Mutating a nanobody against a DUF2173 family protein

The target was a DUF2173 family protein from Pseudomonadota.

Target sequence: MSLKKILVLDGVMTVCRFRDDGVVMEAEGQLSPELMTRLAKFAQWYRRMVSGNTDLLSLFSQMRGWSPSQGWIVRGAETTVCSVGNTVCLVENADASLNQIMQALAEAAHE

Starting nanobody, numbered sequentially along the chain: EVQLVESGGGLVQAGGSLRLSCVASGIPLFGDPMAWYRQPPGNERDWVATIADDDVAIADSVKGRFTVSRDNAKNTLYLQMNSLEPEDTATYYCWDNDNIIWGQGTLVTVSS

Folding the sequences together gives this model.
């Protein structure tokens, strides 16, 4: 799935695919490469942190489907960062449908 | 002082080929993740290709027509552009991820 298909979803400002070491490999949106680099490094680090906490989620929820994590969302006041696998996007909250965006990210990760 | 200088742009007919070069001075390029971007006239800057170690990614719009490579002995990044189309008309920039720098750009014009 082309990253351009994710970019056209309402609210998506930027999307990129990154290596496990945080290097940006593909990028779409109104981009400074500096912003893309920072986004990818955050996503790399945050994925590791989420993965390290899946046992707590299993204990709290009494469910076992948290490990491995299928993705994550960090919602700020005006912007949100969403990721599945090695694809991450930056989203403006006012216009976004997070369910649609997460589904598109999952399809990109499957491909 | 670290500088990237792109060259090899010019006017070419549709179907033609060009090879762009990006020469670094002041620091060796080897090992740095590098990328090519382009800015069509009146439009936003678009990602074209990335090279990092042995990994290469090429934008879908130019896949099969463009290739990226580097020559560490010459401290140079290349973009080989084949089967050029008028929509490839743009200023092409190289980007060094680790030094966070751009080149000045080189203009490619593809005529019908």
């Amino acid at each position: 799935m082309s990253l351009k298909k994710i970019l056209v979803l309402d609210g998506v400002m930027t999307v990129c695919r990154f290596r496990d070491d945080g290097v940006v490999m593909e990028a779409e949106g109104q981009l400074s490469p500096e912003l893309m680099t920072r986004l990818a490094k955050f996503a790399q680090w945050y994925r590791r942190m989420v993965s390290g906490n899946t046992d707590l989620l299993s204990l709290f929820s009494q469910m076992r489907g948290w490990s491995p994590s299928q993705g994550w969302i960090v919602r700020g006041a005006e912007t949100t960062v969403c990721s599945v696998g090695n694809t991450v996007c930056l989203v403006e909250n006012a216009d976004a449908s997070l369910n649609q965006i997460m589904q598109a990210l999952a399809e990109a990760a499957h491909e | 002082e670290v500088q990237l200088v792109e060259s090899g742009g010019g006017l070419v007919q549709a179907g033609g080929s060009l090879r762009l070069s990006c020469v670094a001075s002041g620091i060796p390029l080897f090992g740095d993740p590098m990328a090519w971007y382009r800015q069509p006239p009146g439009n936003e800057r678009d990602w074209v290709a990335t090279i990092a170690d042995d990994d290469v990614a090429i934008a879908d719009s130019v896949k099969g027509r463009f290739t990226v490579s580097r020559d560490n002995a010459k401290n140079t990044l290349y973009l080989q552009m084949n089967s050029l189309e008028p929509e490839d008309t743009a200023t092409y920039y190289c980007w060094d991820n680790d030094n966070i720098i751009w080149g000045q750009g080189t203009l490619v014009t593809v005529s019908s």

All structures and binding outcomes here are predictions from modeled complexes, not measurements.

A to L at position 57, in CDR2, made predicted binding weaker. The alanine had rested against target M25. The leucine reached both M25 and E26, and binder A52 also came against M25, so the added contacts did not explain the decline. The starting design remained the reference.

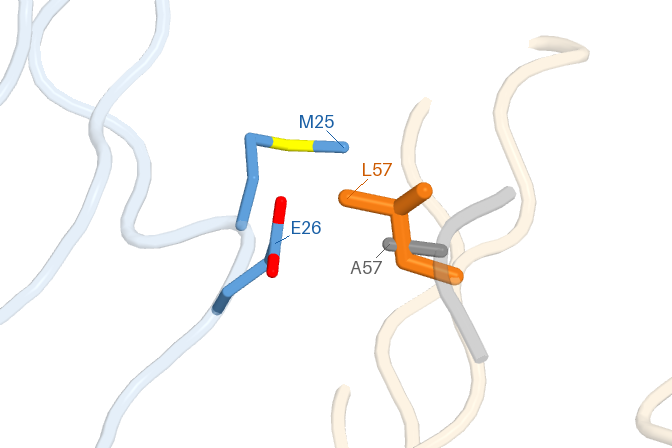
A to L at position 57 near target M25 and E26, with the old side chain in gray, the new one in orange and target residues in blue. Dashes in these pictures mark polar contacts in a single prediction; the text follows the consensus of the predictions, so the two can differ.

The variant with T to L at position 50, in CDR2, was set against the reference, and its predicted binding was far inferior. The threonine had lain against target M25 and hydrogen-bonded to its backbone. With leucine, no reliable binding pose emerged. Leucine is larger and has no hydroxyl, so crowding and the loss of that bond were both plausible causes.

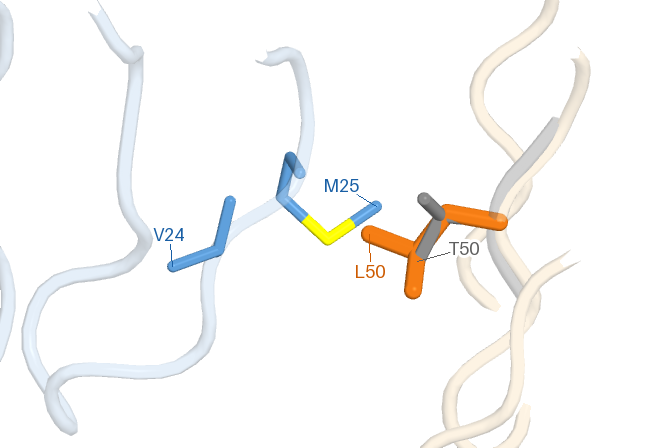
T to L at position 50, laid onto the reference pose, with target V24 and M25.

T to S at position 50 and D to G at position 53 were evaluated together, and the computed call was unfavorable. The complex could not be modeled with confidence. Serine kept a hydroxyl but lacked the methyl group that may help threonine fit against target M25, while glycine removed a CDR2 salt bridge to target R19. Either mutation could have been responsible.

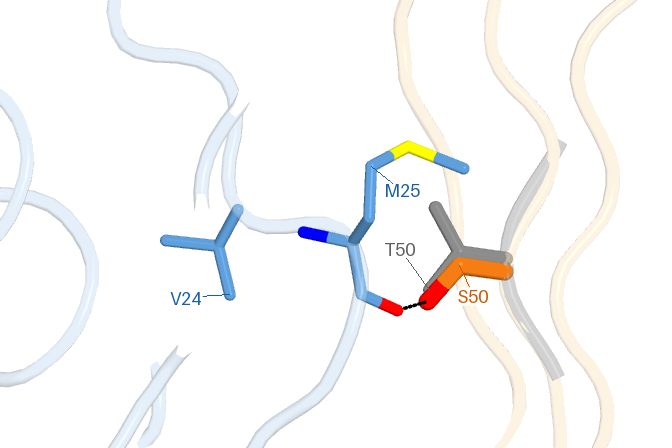
T to S at position 50, with target V24 and M25.

Against the target, the form with V to T at position 56 was predicted to perform better than the reference. This CDR2 residue only grazed target M25, before and after, so the contacts offered no explanation. A polar side chain of similar shape may simply have suited the edge of the interface. This variant became the reference.

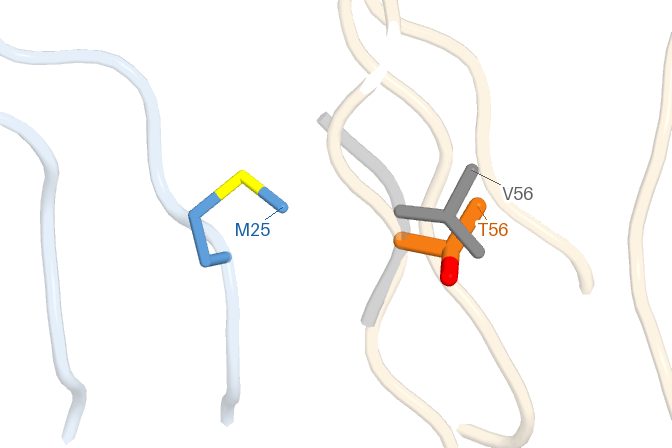
V to T at position 56, with target M25.

With N to Q at position 97 applied, in CDR3, modeled binding was enhanced. The asparagine had hydrogen-bonded to T37 on a target helix. The glutamine lay against T37 and the target loop residues V23 and V24, and it hydrogen-bonded to the V24 backbone. Its extra methylene apparently carried the amide far enough to reach the loop while staying in touch with the helix. Q97 joined T56 in the reference.

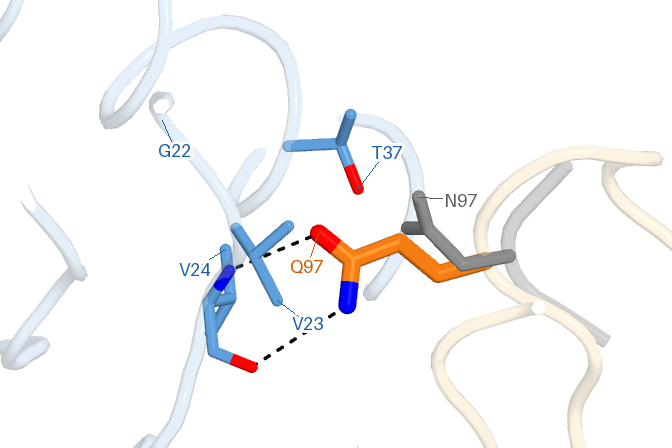
N to Q at position 97, with target G22, V23, V24 and T37.

T to W at position 50, together with Q to M at position 97, made predicted binding much weaker. No dependable pose was found. The mutations removed the side chains that had bonded to the target backbone at M25 and V24. Tryptophan was probably too bulky, and methionine had roughly the length of glutamine without its amide, but their effects could not be separated.

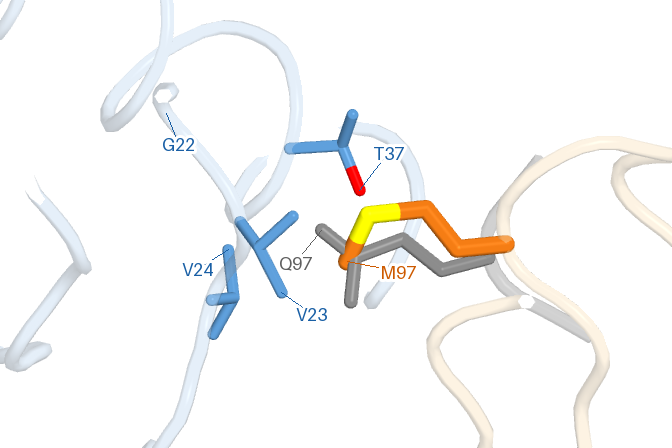
Q to M at position 97, laid onto the reference pose, with target G22, V23, V24 and T37.

The variant with A to D at position 52 and Q to L at position 97 was compared with the reference, and its computed binding was far inferior. Its placement on the target was uncertain. In CDR2, A52 had made a backbone hydrogen bond with target R19, and an aspartate there may have crowded a turn already rich in negative charge. Leucine could not reproduce the bond from Q97 to the target V24 backbone. Neither mutation was tested alone.

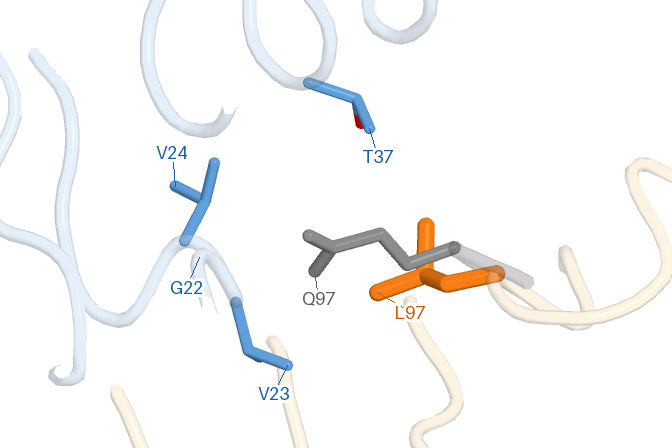
Q to L at position 97, with target G22, V23, V24 and T37.

W to R at position 95 and Q to G at position 97, both in CDR3, were evaluated as a pair, and the prediction was strongly unfavorable. W95 had covered P33 and E34 on the target helix, and Q97 had linked that helix to the loop. The variant gave no trustworthy pose. Although arginine might have paired with target E34, losing both the broad aromatic surface and the glutamine side chain probably removed too much support.

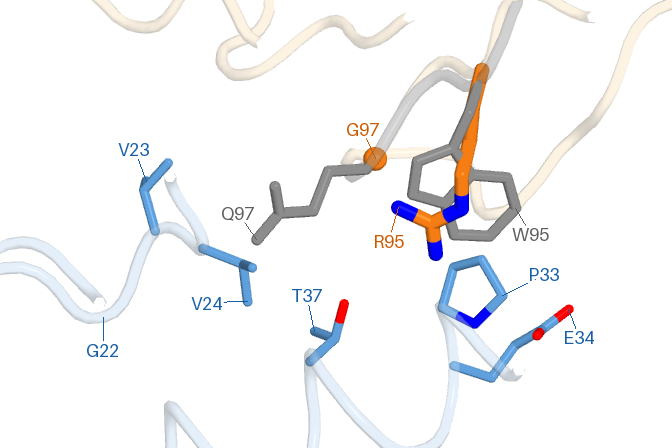
W to R at position 95 and Q to G at position 97, laid onto the reference pose, with target G22, V23, V24, P33, E34 and T37.

The form with P to L at position 33, in CDR1, was predicted to perform far worse than the reference. The binder's proline had sat against target V23, and with leucine the model settled on no convincing pose. Leucine is chemically a reasonable partner for valine, so the result suggested too little room for its branched side chain.

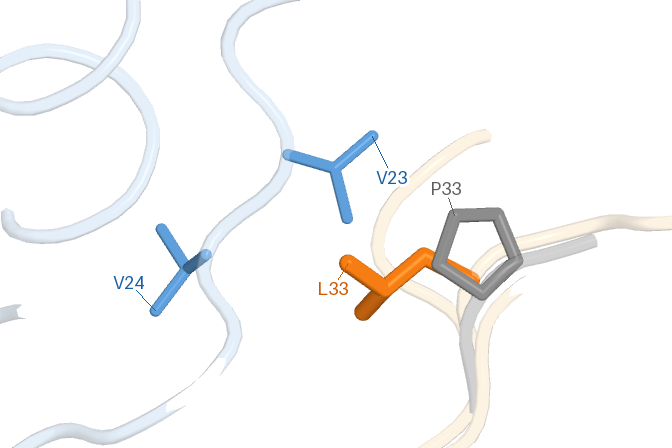
P to L at binder position 33, with target V23 and V24.

With D to Y at position 53 applied, predicted binding was roughly maintained. The salt bridge to target R19 gave way to tyrosine lying against that arginine, and binder D55 gained contact with target M25. Aromatic rings can pack well on arginine, which may have compensated for the lost charge pair. The reference kept D53.

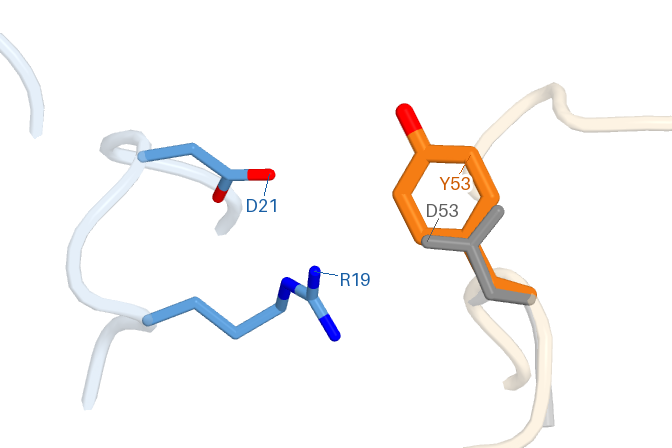
D to Y at position 53, with target R19 and D21.

T to V at position 50, combined with I to F at position 100, made modeled binding weaker. Valine still touched target M25 but lost the hydrogen bond to its backbone. In CDR3, the isoleucine had contacted only target E34, whereas phenylalanine also reached T37 and R38. Since valine is nearly the shape of threonine, the missing hydroxyl was a likely cost, though the phenylalanine could also have contributed.

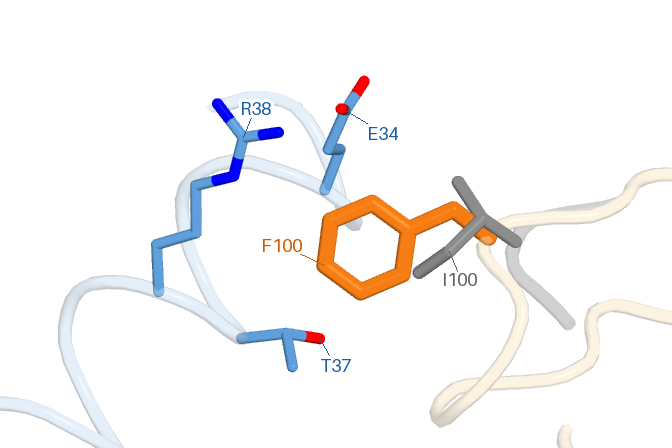
I to F at position 100, with target E34, T37 and R38.

The variant with P to I at position 33 and T to Y at position 50 was set against the reference, and its predicted binding was far inferior. No credible pose was obtained. Both mutations put larger side chains where compact ones had met target V23 and M25. Crowding at either site would have fitted the earlier leucine results.

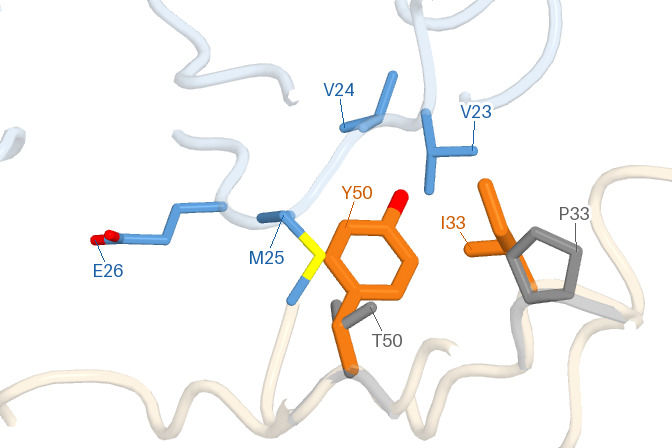
P to I at binder position 33 and T to Y at position 50, laid onto the reference pose, with target V23, V24, M25 and E26.

A to K at position 59, in CDR2, was evaluated, and the computed call was neutral. The alanine had scarcely reached target E28. The lysine formed a salt bridge with it but also came near the positive charge of target K4, so attraction and repulsion may have cancelled. The mutation was not kept.

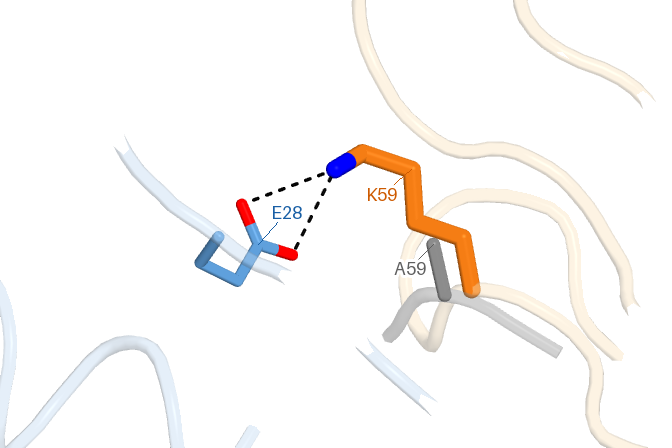
A to K at position 59, with target E28.

Against the target, the form with D to Y at position 55, in CDR2, was predicted to perform worse than the reference. The aspartate had made a salt bridge with target R19, while the tyrosine only brushed target M25. Binder A52 gained contact with M25, and binder I100 lost contact with target E34. Unlike the tyrosine at position 53, this one offered R19 no replacement interaction, which probably accounted for the difference.

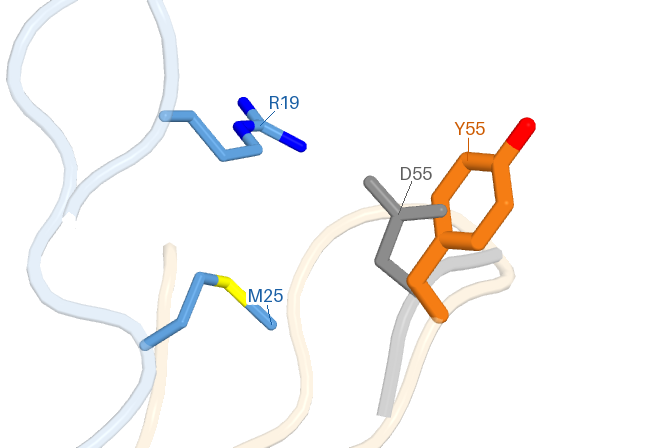
D to Y at position 55, with target R19 and M25.

With T to I at position 50 applied, modeled binding was greatly reduced. Isoleucine stayed against target M25 but made no hydrogen bond to its backbone. Binder W47 also lost contact with target A27, and Q97 with target V23. The larger, nonpolar side chain appeared to cost both the local bond and the fit of its neighbors.

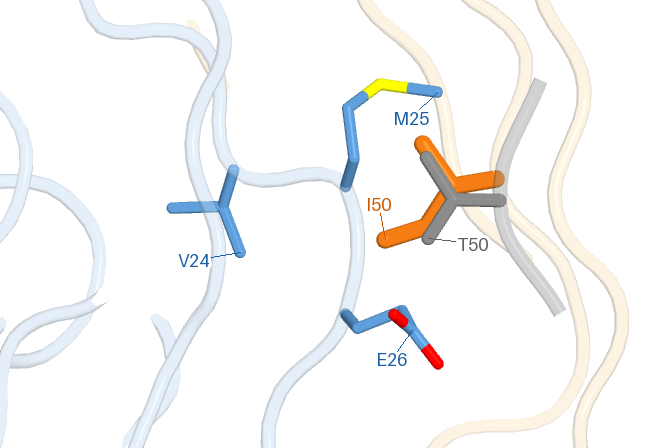
T to I at position 50, with target V24, M25 and E26.

D to N at position 55 made predicted binding about the same. A hydrogen bond to target R19 replaced the salt bridge. Taken with the tyrosine result, this suggested that a polar link to R19 mattered more here than a full negative charge. The reference kept D55.

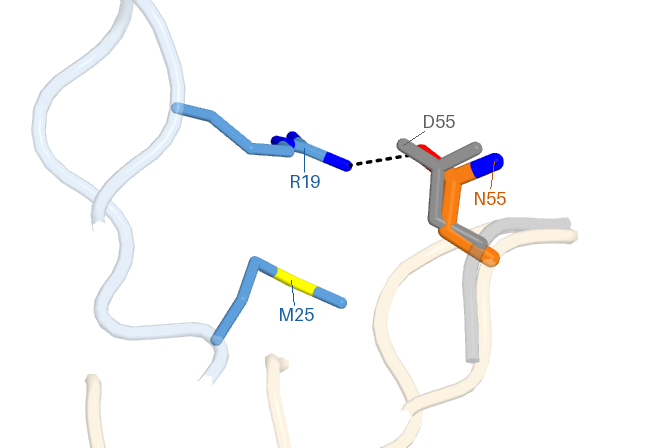
D to N at position 55, with target R19 and M25.

The variant with P to R at position 33 was compared with the reference, and its computed binding was inferior. Arginine kept the contact with target V23 but brought a positive charge close to target R19, and binder D53 now lay near the like-charged target D21. The flexible side chain seemed easier to accommodate than leucine, but probably at the price of repulsion.

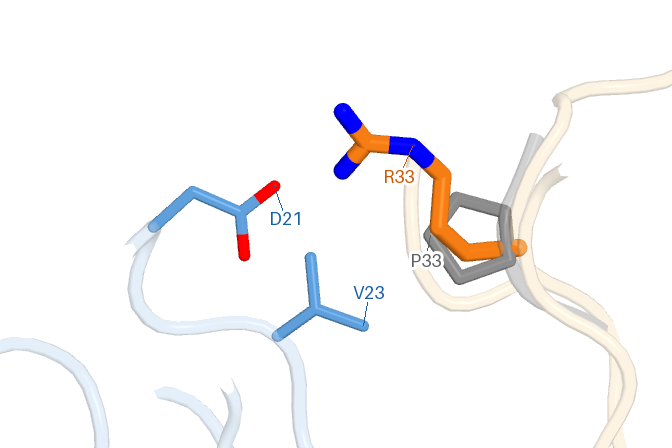
P to R at binder position 33, with target D21 and V23.

F to K at position 30 and P to A at position 33, both in CDR1, were evaluated together, and the prediction was favorable. Position 30 had no consistent target contact with either side chain, and the alanine touched target V23 more lightly than proline had. The contacts did not explain the gain. Relief of crowding or a change in loop shape was possible, but neither mutation could be credited alone. Both were carried into the reference.

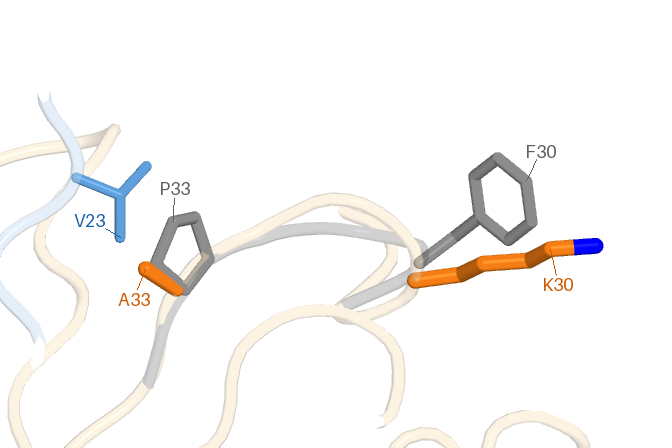
F to K at position 30 and P to A at binder position 33, with target V23.

The best design thus carried F to K at position 30, P to A at position 33, V to T at position 56 and N to Q at position 97. It was predicted to bind far better than the starting nanobody, and its modeled interface was of moderate confidence.

Final sequence: EVQLVESGGGLVQAGGSLRLSCVASGIPLKGDAMAWYRQPPGNERDWVATIADDDTAIADSVKGRFTVSRDNAKNTLYLQMNSLEPEDTATYYCWDQDNIIWGQGTLVTVSS

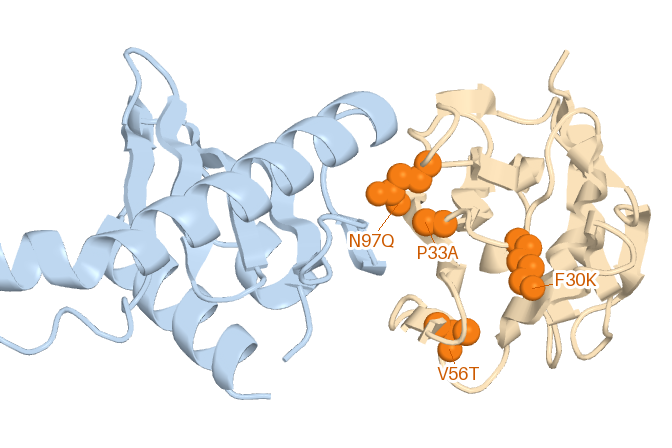
The whole final complex, with the target in pale blue, the binder in pale orange and the side chains that differ from the start as orange spheres.

Overall, the predictions favored a binder that hydrogen-bonded to the target backbone at V24 and M25 with side chains of the right length: glutamine at position 97 and threonine at position 50. Every variant that replaced either of these fared worse, though Q97 was only replaced alongside other mutations. Around this pair, binder W47 and A57 lay along the target strand, and Y37, W95 and W102 covered target P33 on the helix. In the final model, binder W102 also hydrogen-bonded to target E34, and binder D60 to target S2. Of these surrounding residues, only A57 and W95 were varied.

At target R19, the predictions favored keeping partners in CDR2: the backbone bond at A52, aspartate or tyrosine at position 53, and aspartate or asparagine at position 55. They also favored a small residue at binder position 33, alanine at 57 and threonine at 56. They disfavored bulky or nonpolar replacements at position 50, leucine or arginine at 33, and tyrosine at 55. Extra contacts alone, including a salt bridge made beside a like charge, were not enough to improve predicted binding.